A nanobody against a four-helix bundle protein

The surface our nanobody covers is a mostly helical face of a four-helix bundle protein from the Microgenomates group, where hydrophobic side chains lie among polar and charged ones. All the structures and binding effects here are predicted by a model, and none is an experimental result.

Here is the target: MVKTYKRVITFTDFEVYQRLYKLTLGIHKEILPKLPKAEQYSLKDQLSRSSKSPCALIAEAYARRTSSKEWRKYIREAIGECNESIVHVSLIRDLYSDKVDTNLCNRYIEEYNIAGKQLFRLGESWK

And here is the starting nanobody: EVQLLESGGGLVQPGGSLRLSCAASGRLHSKAAMGWFRQAPGKGREFVATIKLISGKTYYGDSVKGRFTISRDNSKNTAYLQMNSLRAEDTAVYYCAAIDLFLNSQGFWVVKIYWGQGTQVTVSS

Backbone model:
Amino acid sequence: MVKTYKRVITFTDFEVYQRLYKLTLGIHKEILPKLPKAEQYSLKDQLSRSSKSPCALIAEAYARRTSSKEWRKYIREAIGECNESIVHVSLIRDLYSDKVDTNLCNRYIEEYNIAGKQLFRLGESWK
Amino acid sequence: EVQLLESGGGLVQPGGSLRLSCAASGRLHSKAAMGWFRQAPGKGREFVATIKLISGKTYYGDSVKGRFTISRDNSKNTAYLQMNSLRAEDTAVYYCAAIDLFLNSQGFWVVKIYWGQGTQVTVSS
Repeated sequence: MVKTYKRVITFTDFEVYQRLYKLTLGIHKEILPKLPKAEQYSLKDQLSRSSKSPCALIAEAYARRTSSKEWRKYIREAIGECNESIVHVSLIRDLYSDKVDTNLCNRYIEEYNIAGKQLFRLGESWK
Repeated sequence: EVQLLESGGGLVQPGGSLRLSCAASGRLHSKAAMGWFRQAPGKGREFVATIKLISGKTYYGDSVKGRFTISRDNSKNTAYLQMNSLRAEDTAVYYCAAIDLFLNSQGFWVVKIYWGQGTQVTVSS
């Protein structure tokens, strides 16, 4: 067994990446399909983009990780997209409570908050 | 605790223009946005436009890009929606929204959304 054990870590090993990936899938499986067709080019499109972006931005930060300035820049952008997703899920909760479970929306909002805190710690602690 | 005072709707012919106003009373945080959503009969609310109050950054729905312009006057806590080249499909109740994104005492980002009562815009010949 190699030791693993090496210290090679790829961006998919970060706990926050795995959380955000699960959030992306959940948004696309449990929220977006319930929105009316009229939202296809507004809330649906906006939340689809903002929910996918954090994982991509973590991957970008990792590719640029030898520059602490670039690392922190892309991690801060990922935090921003988590906040945009909070706004979009909050709007969906308030406008479409008859189509999407309010408790589910609140759980996604909480999960994005947890992810934002994890991203902040990740951005500050990178060697 | 934030109240929105809306004005500016009405009846207009196709190709015409209207300007909506929305004044906020009360405190909004530095990451707040204001904007409009609209609801045509039998349909859900559709995003129209928002502006972030401090940065001035604007966002538009695809159906209104190039025809509508959102702006703000922070000295009056007021947002404006200039609607040009109006079409029949723009007929709707337009709801002002203030979208207040802030950190609570536990350090979590939370959103509070305040809605206006709505202003009818009718585009008909």

Numbering runs sequentially along each chain, with no antibody scheme. The binder's CDR3 loop covers target Asn83, Ile86, Val87, Ser90 and Leu91, and reaches target Asn113 and Lys117. CDR2 meets target Glu84, while the framework rests on target Ser42, Gln46, Leu91 and Leu95. Each variant makes substitutions in the best binder so far, which we call the template, and is compared with it.

1. We begin with G107R and I113R in CDR3, where Gly107 grazes target Lys117 and Ile113 rests against target Leu91. The variant comes out far behind in the prediction. It has no reliable placement on the target, so contacts cannot tell us which arginine is responsible.

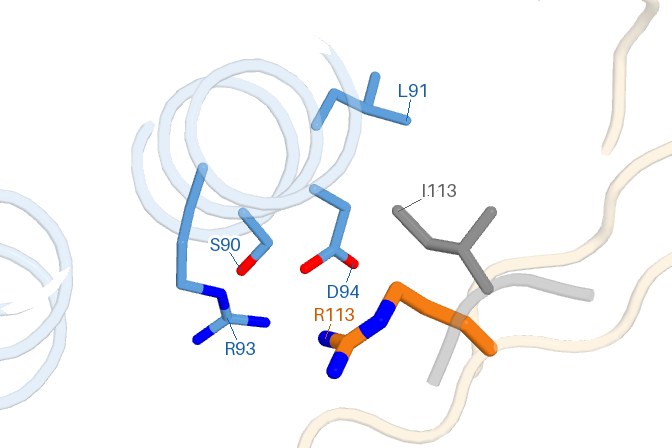
I113R is shown with the old side chain gray, the new one orange, and target Ser90, Leu91, Arg93 and Asp94 blue. Here and below, any dashes link polar atoms that lie close in one sampled model; the text follows the consensus of the predictions, so the two can differ.

2. G107I changes only that glycine beside target Lys117. This scores far below the template, and the model cannot settle on a complex. Perhaps the loop needs glycine's flexibility, or has little room for a branched side chain.

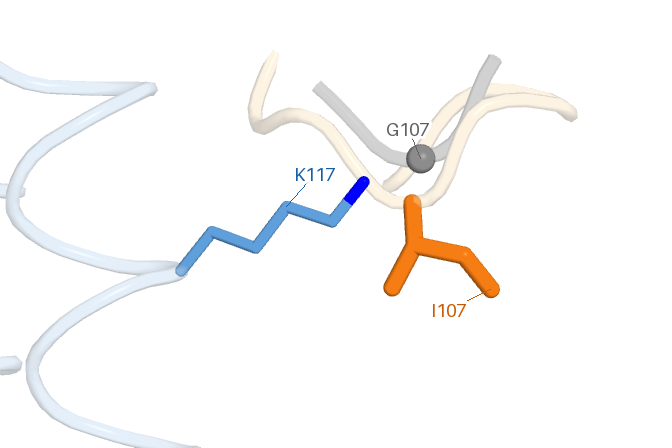
G107I is shown beside target Lys117.

3. Now G107I is paired with I99L, at a CDR3 isoleucine that just brushes target Val87. The pair falls far behind, with no dependable pose. Since G107I does that alone, we learn little about the leucine.

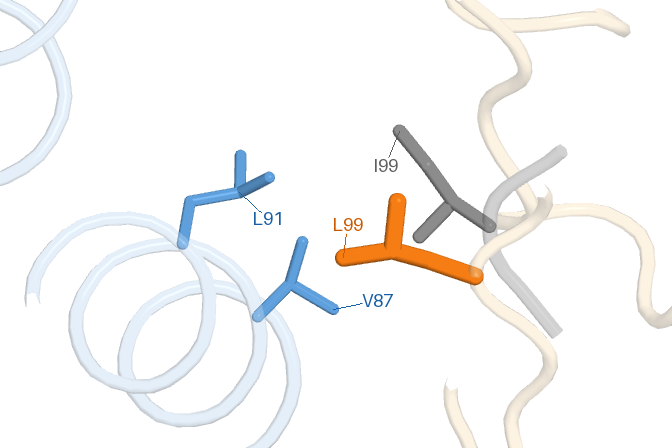
I99L appears with target Val87 and Leu91.

4. V111A shortens a CDR3 valine that lies against target Ile86, Val87 and Ser90. It comes out ahead in the prediction and becomes the template. Of those partners, the alanine keeps only Val87. Binder Ile99 now also settles against that valine, and the backbone hydrogen bond to target Lys117 passes from binder Gln106 to Gly107. The smaller side chain probably lets the loop seat itself better.

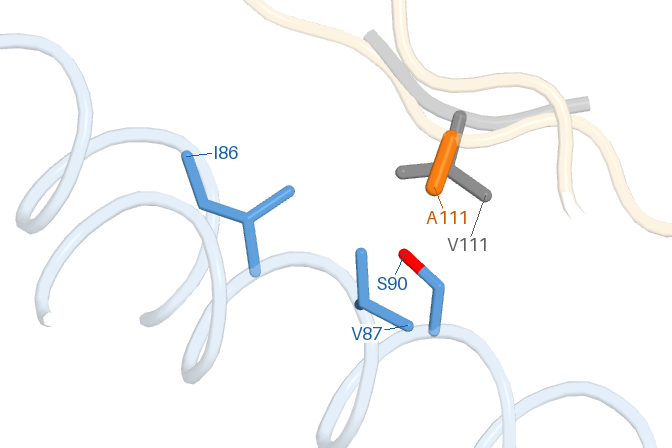
V111A is shown against target Ile86, Val87 and Ser90.

5. L101E and F108D put two acids into CDR3, where Leu101 contacts target Asn83 and Val87, and Phe108 lies along target Asn113 and Lys117. The result scores far below the template, and its placement is uncertain. Burying a carboxylate against valine could be costly, though neither substitution is tested alone.

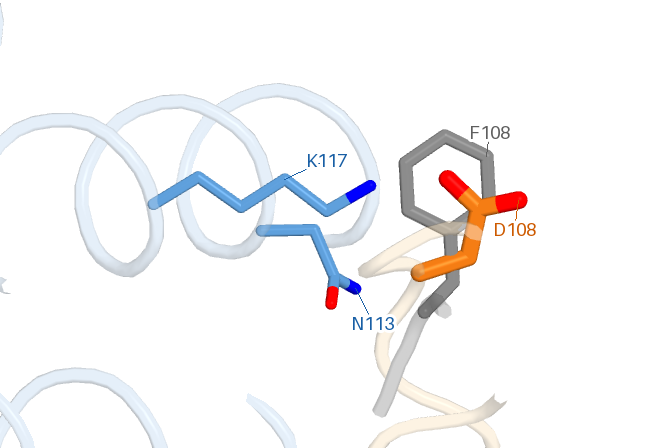
F108D is shown near target Asn113 and Lys117, with the variant laid onto the earlier design's pose.

6. Next come L101W and I113V. The binder's leucine sits on target Asn83 and Val87, its isoleucine on target Ser90 and Leu91. In the prediction this variant comes out far behind. No clear pose emerges, so crowding by tryptophan and lost packing from valine are only guesses.

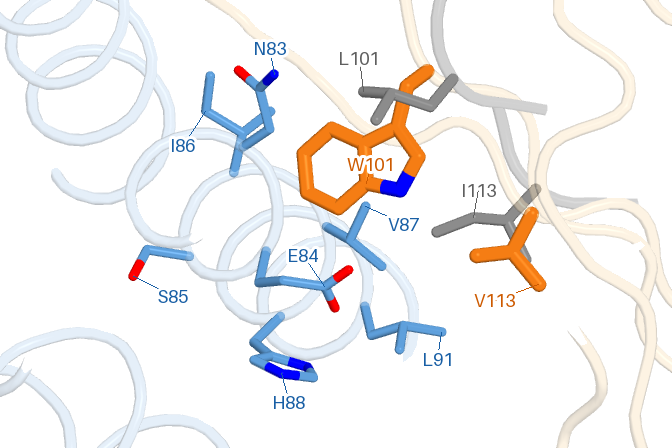
L101W and I113V are overlaid on the earlier design's pose, near target Asn83 through His88 and Leu91.

7. K52M replaces the CDR2 lysine that forms a salt bridge with target Glu84, and A111W replaces the alanine on target Val87. Together they score far below the template, without a trustworthy complex. Methionine cannot make a salt bridge, and tryptophan may overfill a site where alanine outdoes valine.

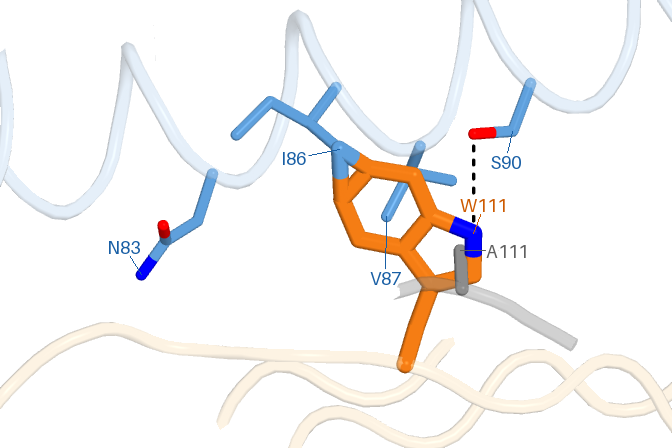
A111W appears among target Asn83, Ile86, Val87 and Ser90.

8. Consider I99L with W109F. Binder Ile99 leans on target Val87, while binder Trp109 covers target Asn83 and has a backbone hydrogen bond to target Asn113. The prediction puts the pair far behind and leaves its position unresolved. Both side chains stay hydrophobic, which suggests that shape matters at one site or both.

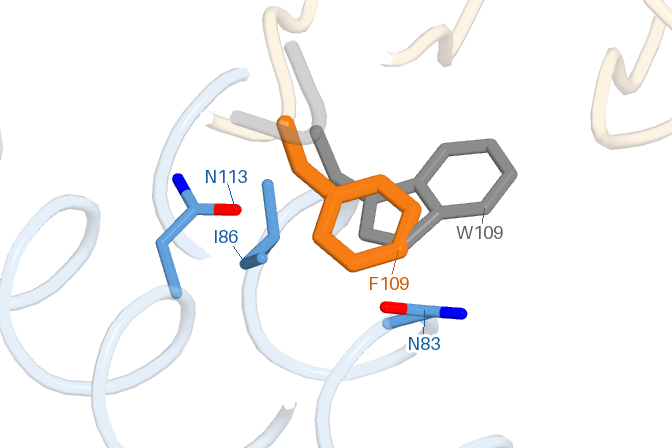
W109F is shown with target Asn83, Ile86 and Asn113.

9. G107R and I113M alter the glycine whose backbone bonds to target Lys117 and the isoleucine over target Ser90 and Leu91. This variant scores far below the template, and the model cannot place it reliably. Losing glycine is a plausible cause, but the flexible methionine may contribute.

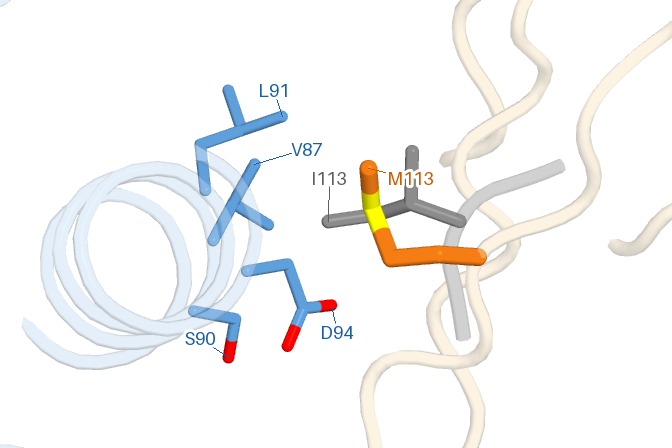
I113M is drawn beside target Val87, Ser90, Leu91 and Asp94.

10. G107V and F108G change neighbors: the glycine bonded to target Lys117, and the phenylalanine against target Asn113 and Lys117. The variant comes out behind. Both new residues merely skim target Asn113, so the missing hydrogen bond and ring contacts probably account for the drop.

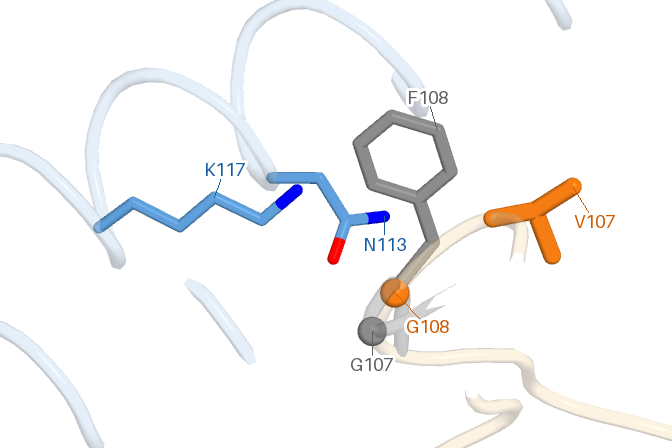
F108G and G107V appear with target Asn113 and Lys117.

11. Now take A33R and F108K. Ala33, in CDR1, has no steady contact, and binder Phe108 lies on target Asn113 and Lys117. This pair scores above the template and replaces it. Arg33 forms a salt bridge with target Glu84 and rests on target Val87, while Lys108 trades the ring's contacts for a salt bridge with target Glu110. Matching these acids with positive charges likely helps, though we cannot divide the credit.

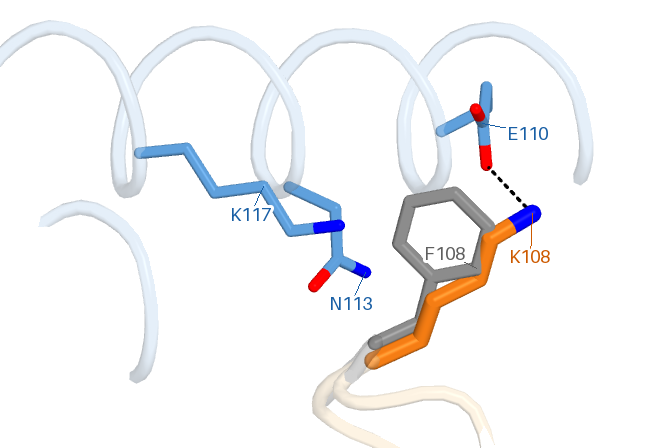
F108K is shown with target Glu110, Asn113 and Lys117.

12. L101V and I113T shorten the leucine on target Asn83 and Val87 and the isoleucine on target Ser90 and Leu91. They come out behind in the prediction. The new valine hardly reaches target Val87, and the threonine only grazes target Leu91 and Asp94, suggesting that the shorter side chains leave this patch loosely covered.

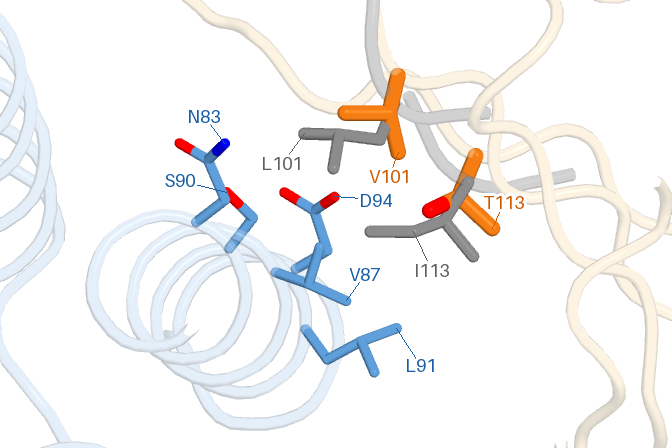
I113T and L101V are drawn with target Asn83, Val87, Ser90, Leu91 and Asp94.

13. S30D in CDR1 and Y59T in CDR2 replace residues with no lasting target contact. The variant comes out ahead, and we carry both substitutions into the template. Asp30 still has no steady partner, and Thr59 just brushes target Gln46. The contacts do not explain this gain.

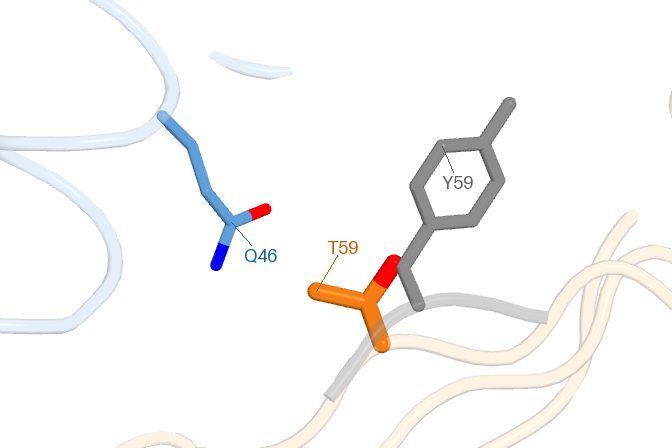
Y59T is shown near target Gln46.

14. With I99V and A111S, we change the isoleucine that now spans target Val87 and Leu91, and the alanine on target Val87. The result scores below the template. Serine keeps the alanine's contact and binder Leu101 picks up target Asn83, but the new valine scarcely touches either partner. Thinner packing may be the cost, or a hydroxyl beside a hydrophobic surface.

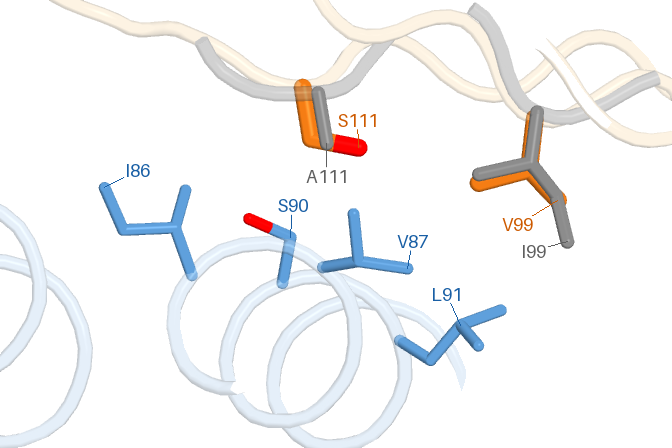
A111S and I99V appear with target Ile86, Val87, Ser90 and Leu91.

15. I99V and I113V each remove one carbon. Binder Ile99 covers target Val87 and Leu91, and binder Ile113 covers target Ser90, Leu91 and Asp94. The prediction places this variant behind. Val99 retains only target Val87, and Val113 only target Leu91, so isoleucine's extra reach seems useful at one or both positions.

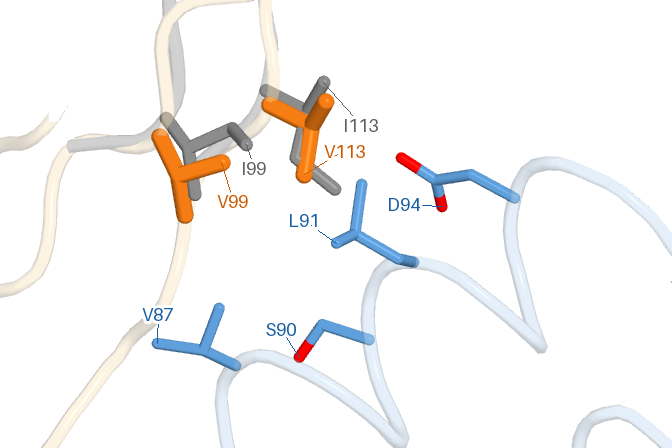
I113V and I99V are shown against target Val87, Ser90, Leu91 and Asp94.

16. L101S and A111S put serines in place of two residues that both rest on target Val87. This scores far below the template, and no convincing pose is found. Hydroxyl groups are presumably poor replacements for the nonpolar cover over that valine.

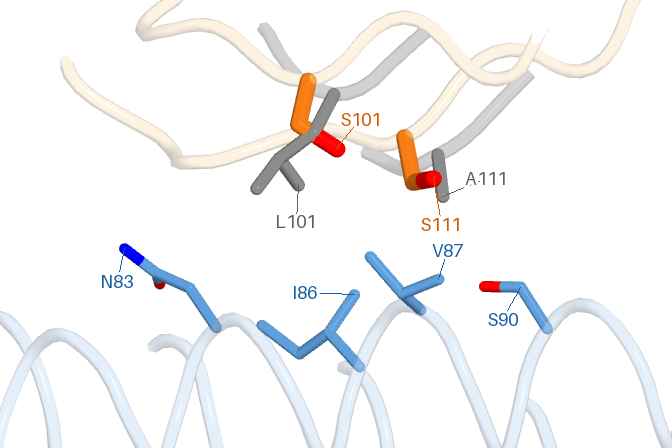
A111S and L101S are drawn near target Asn83, Ile86, Val87 and Ser90.

17. R33H and G107R replace the arginine that engages target Glu84 and Val87, and the glycine that now only brushes target Lys117. The variant comes out far behind. Arg107 makes a backbone hydrogen bond to target Lys117 and binder Leu101 gains target Asn83, but the histidine barely reaches the old arginine's partners. The lost salt bridge, the lost glycine or both probably outweigh those additions.

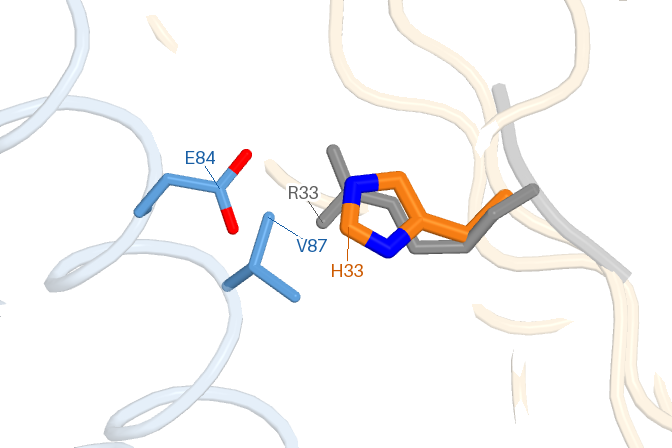
R33H is shown with target Glu84 and Val87.

18. L101I and K108R change the leucine on target Val87 and the lysine paired with target Glu110. They score far below the template. Yet the isoleucine contacts target Asn83, Ile86 and Val87, and the arginine keeps the salt bridge, so the contacts leave this result unexplained.

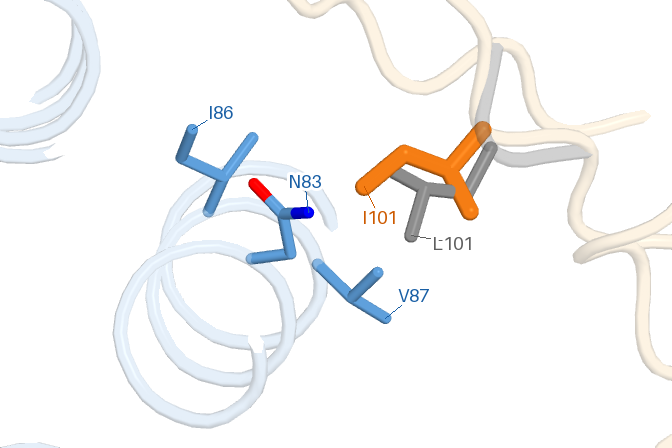
L101I appears beside target Asn83, Ile86 and Val87.

The best design overall is variant 13, carrying S30D, A33R, Y59T, F108K and A111 from the V111A substitution. It comes out far ahead of the start in the prediction, and its interface is modelled with confidence.

Here is its sequence: EVQLLESGGGLVQPGGSLRLSCAASGRLHDKARMGWFRQAPGKGREFVATIKLISGKTTYGDSVKGRFTISRDNSKNTAYLQMNSLRAEDTAVYYCAAIDLFLNSQGKWVAKIYWGQGTQVTVSS

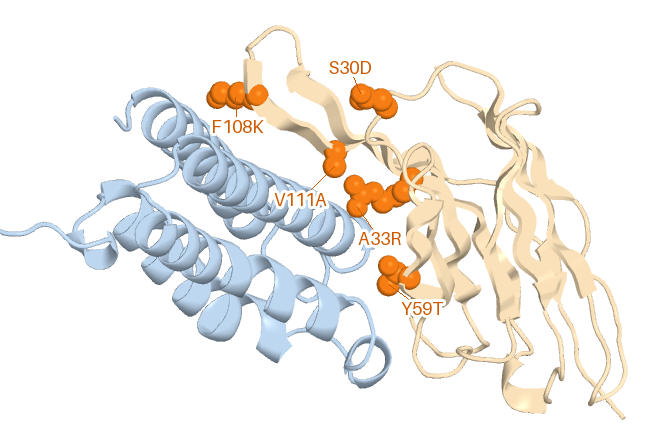
The whole final complex has the target in pale blue, the binder in pale orange, and the side chains that differ from the start as orange spheres.

So what does this target want? The predictions favor closely fitted hydrophobic cover over target Val87 and Leu91, supplied by binder Ile99, Leu101 and Ile113, with a small alanine at position 111. Around that patch they favor positive charge, with binder Arg33 and Lys52 at target Glu84 and binder Lys108 at target Glu110. They also favor keeping binder Gly107, and Trp109 against target Asn83. Binder Asp30 and Thr59 help as a pair, for no evident reason. The framework's Phe37, Arg45, Phe47 and Trp115 complete the modelled interface, though no variant tests them.

The predictions disfavor replacing the glycine at binder position 107, adding bulk at 111, or putting shorter or polar side chains at 99, 101 and 113. Even swaps between similar residues can fall far behind. Only V111A and G107I are tested alone, so the rest of this advice rests on paired substitutions.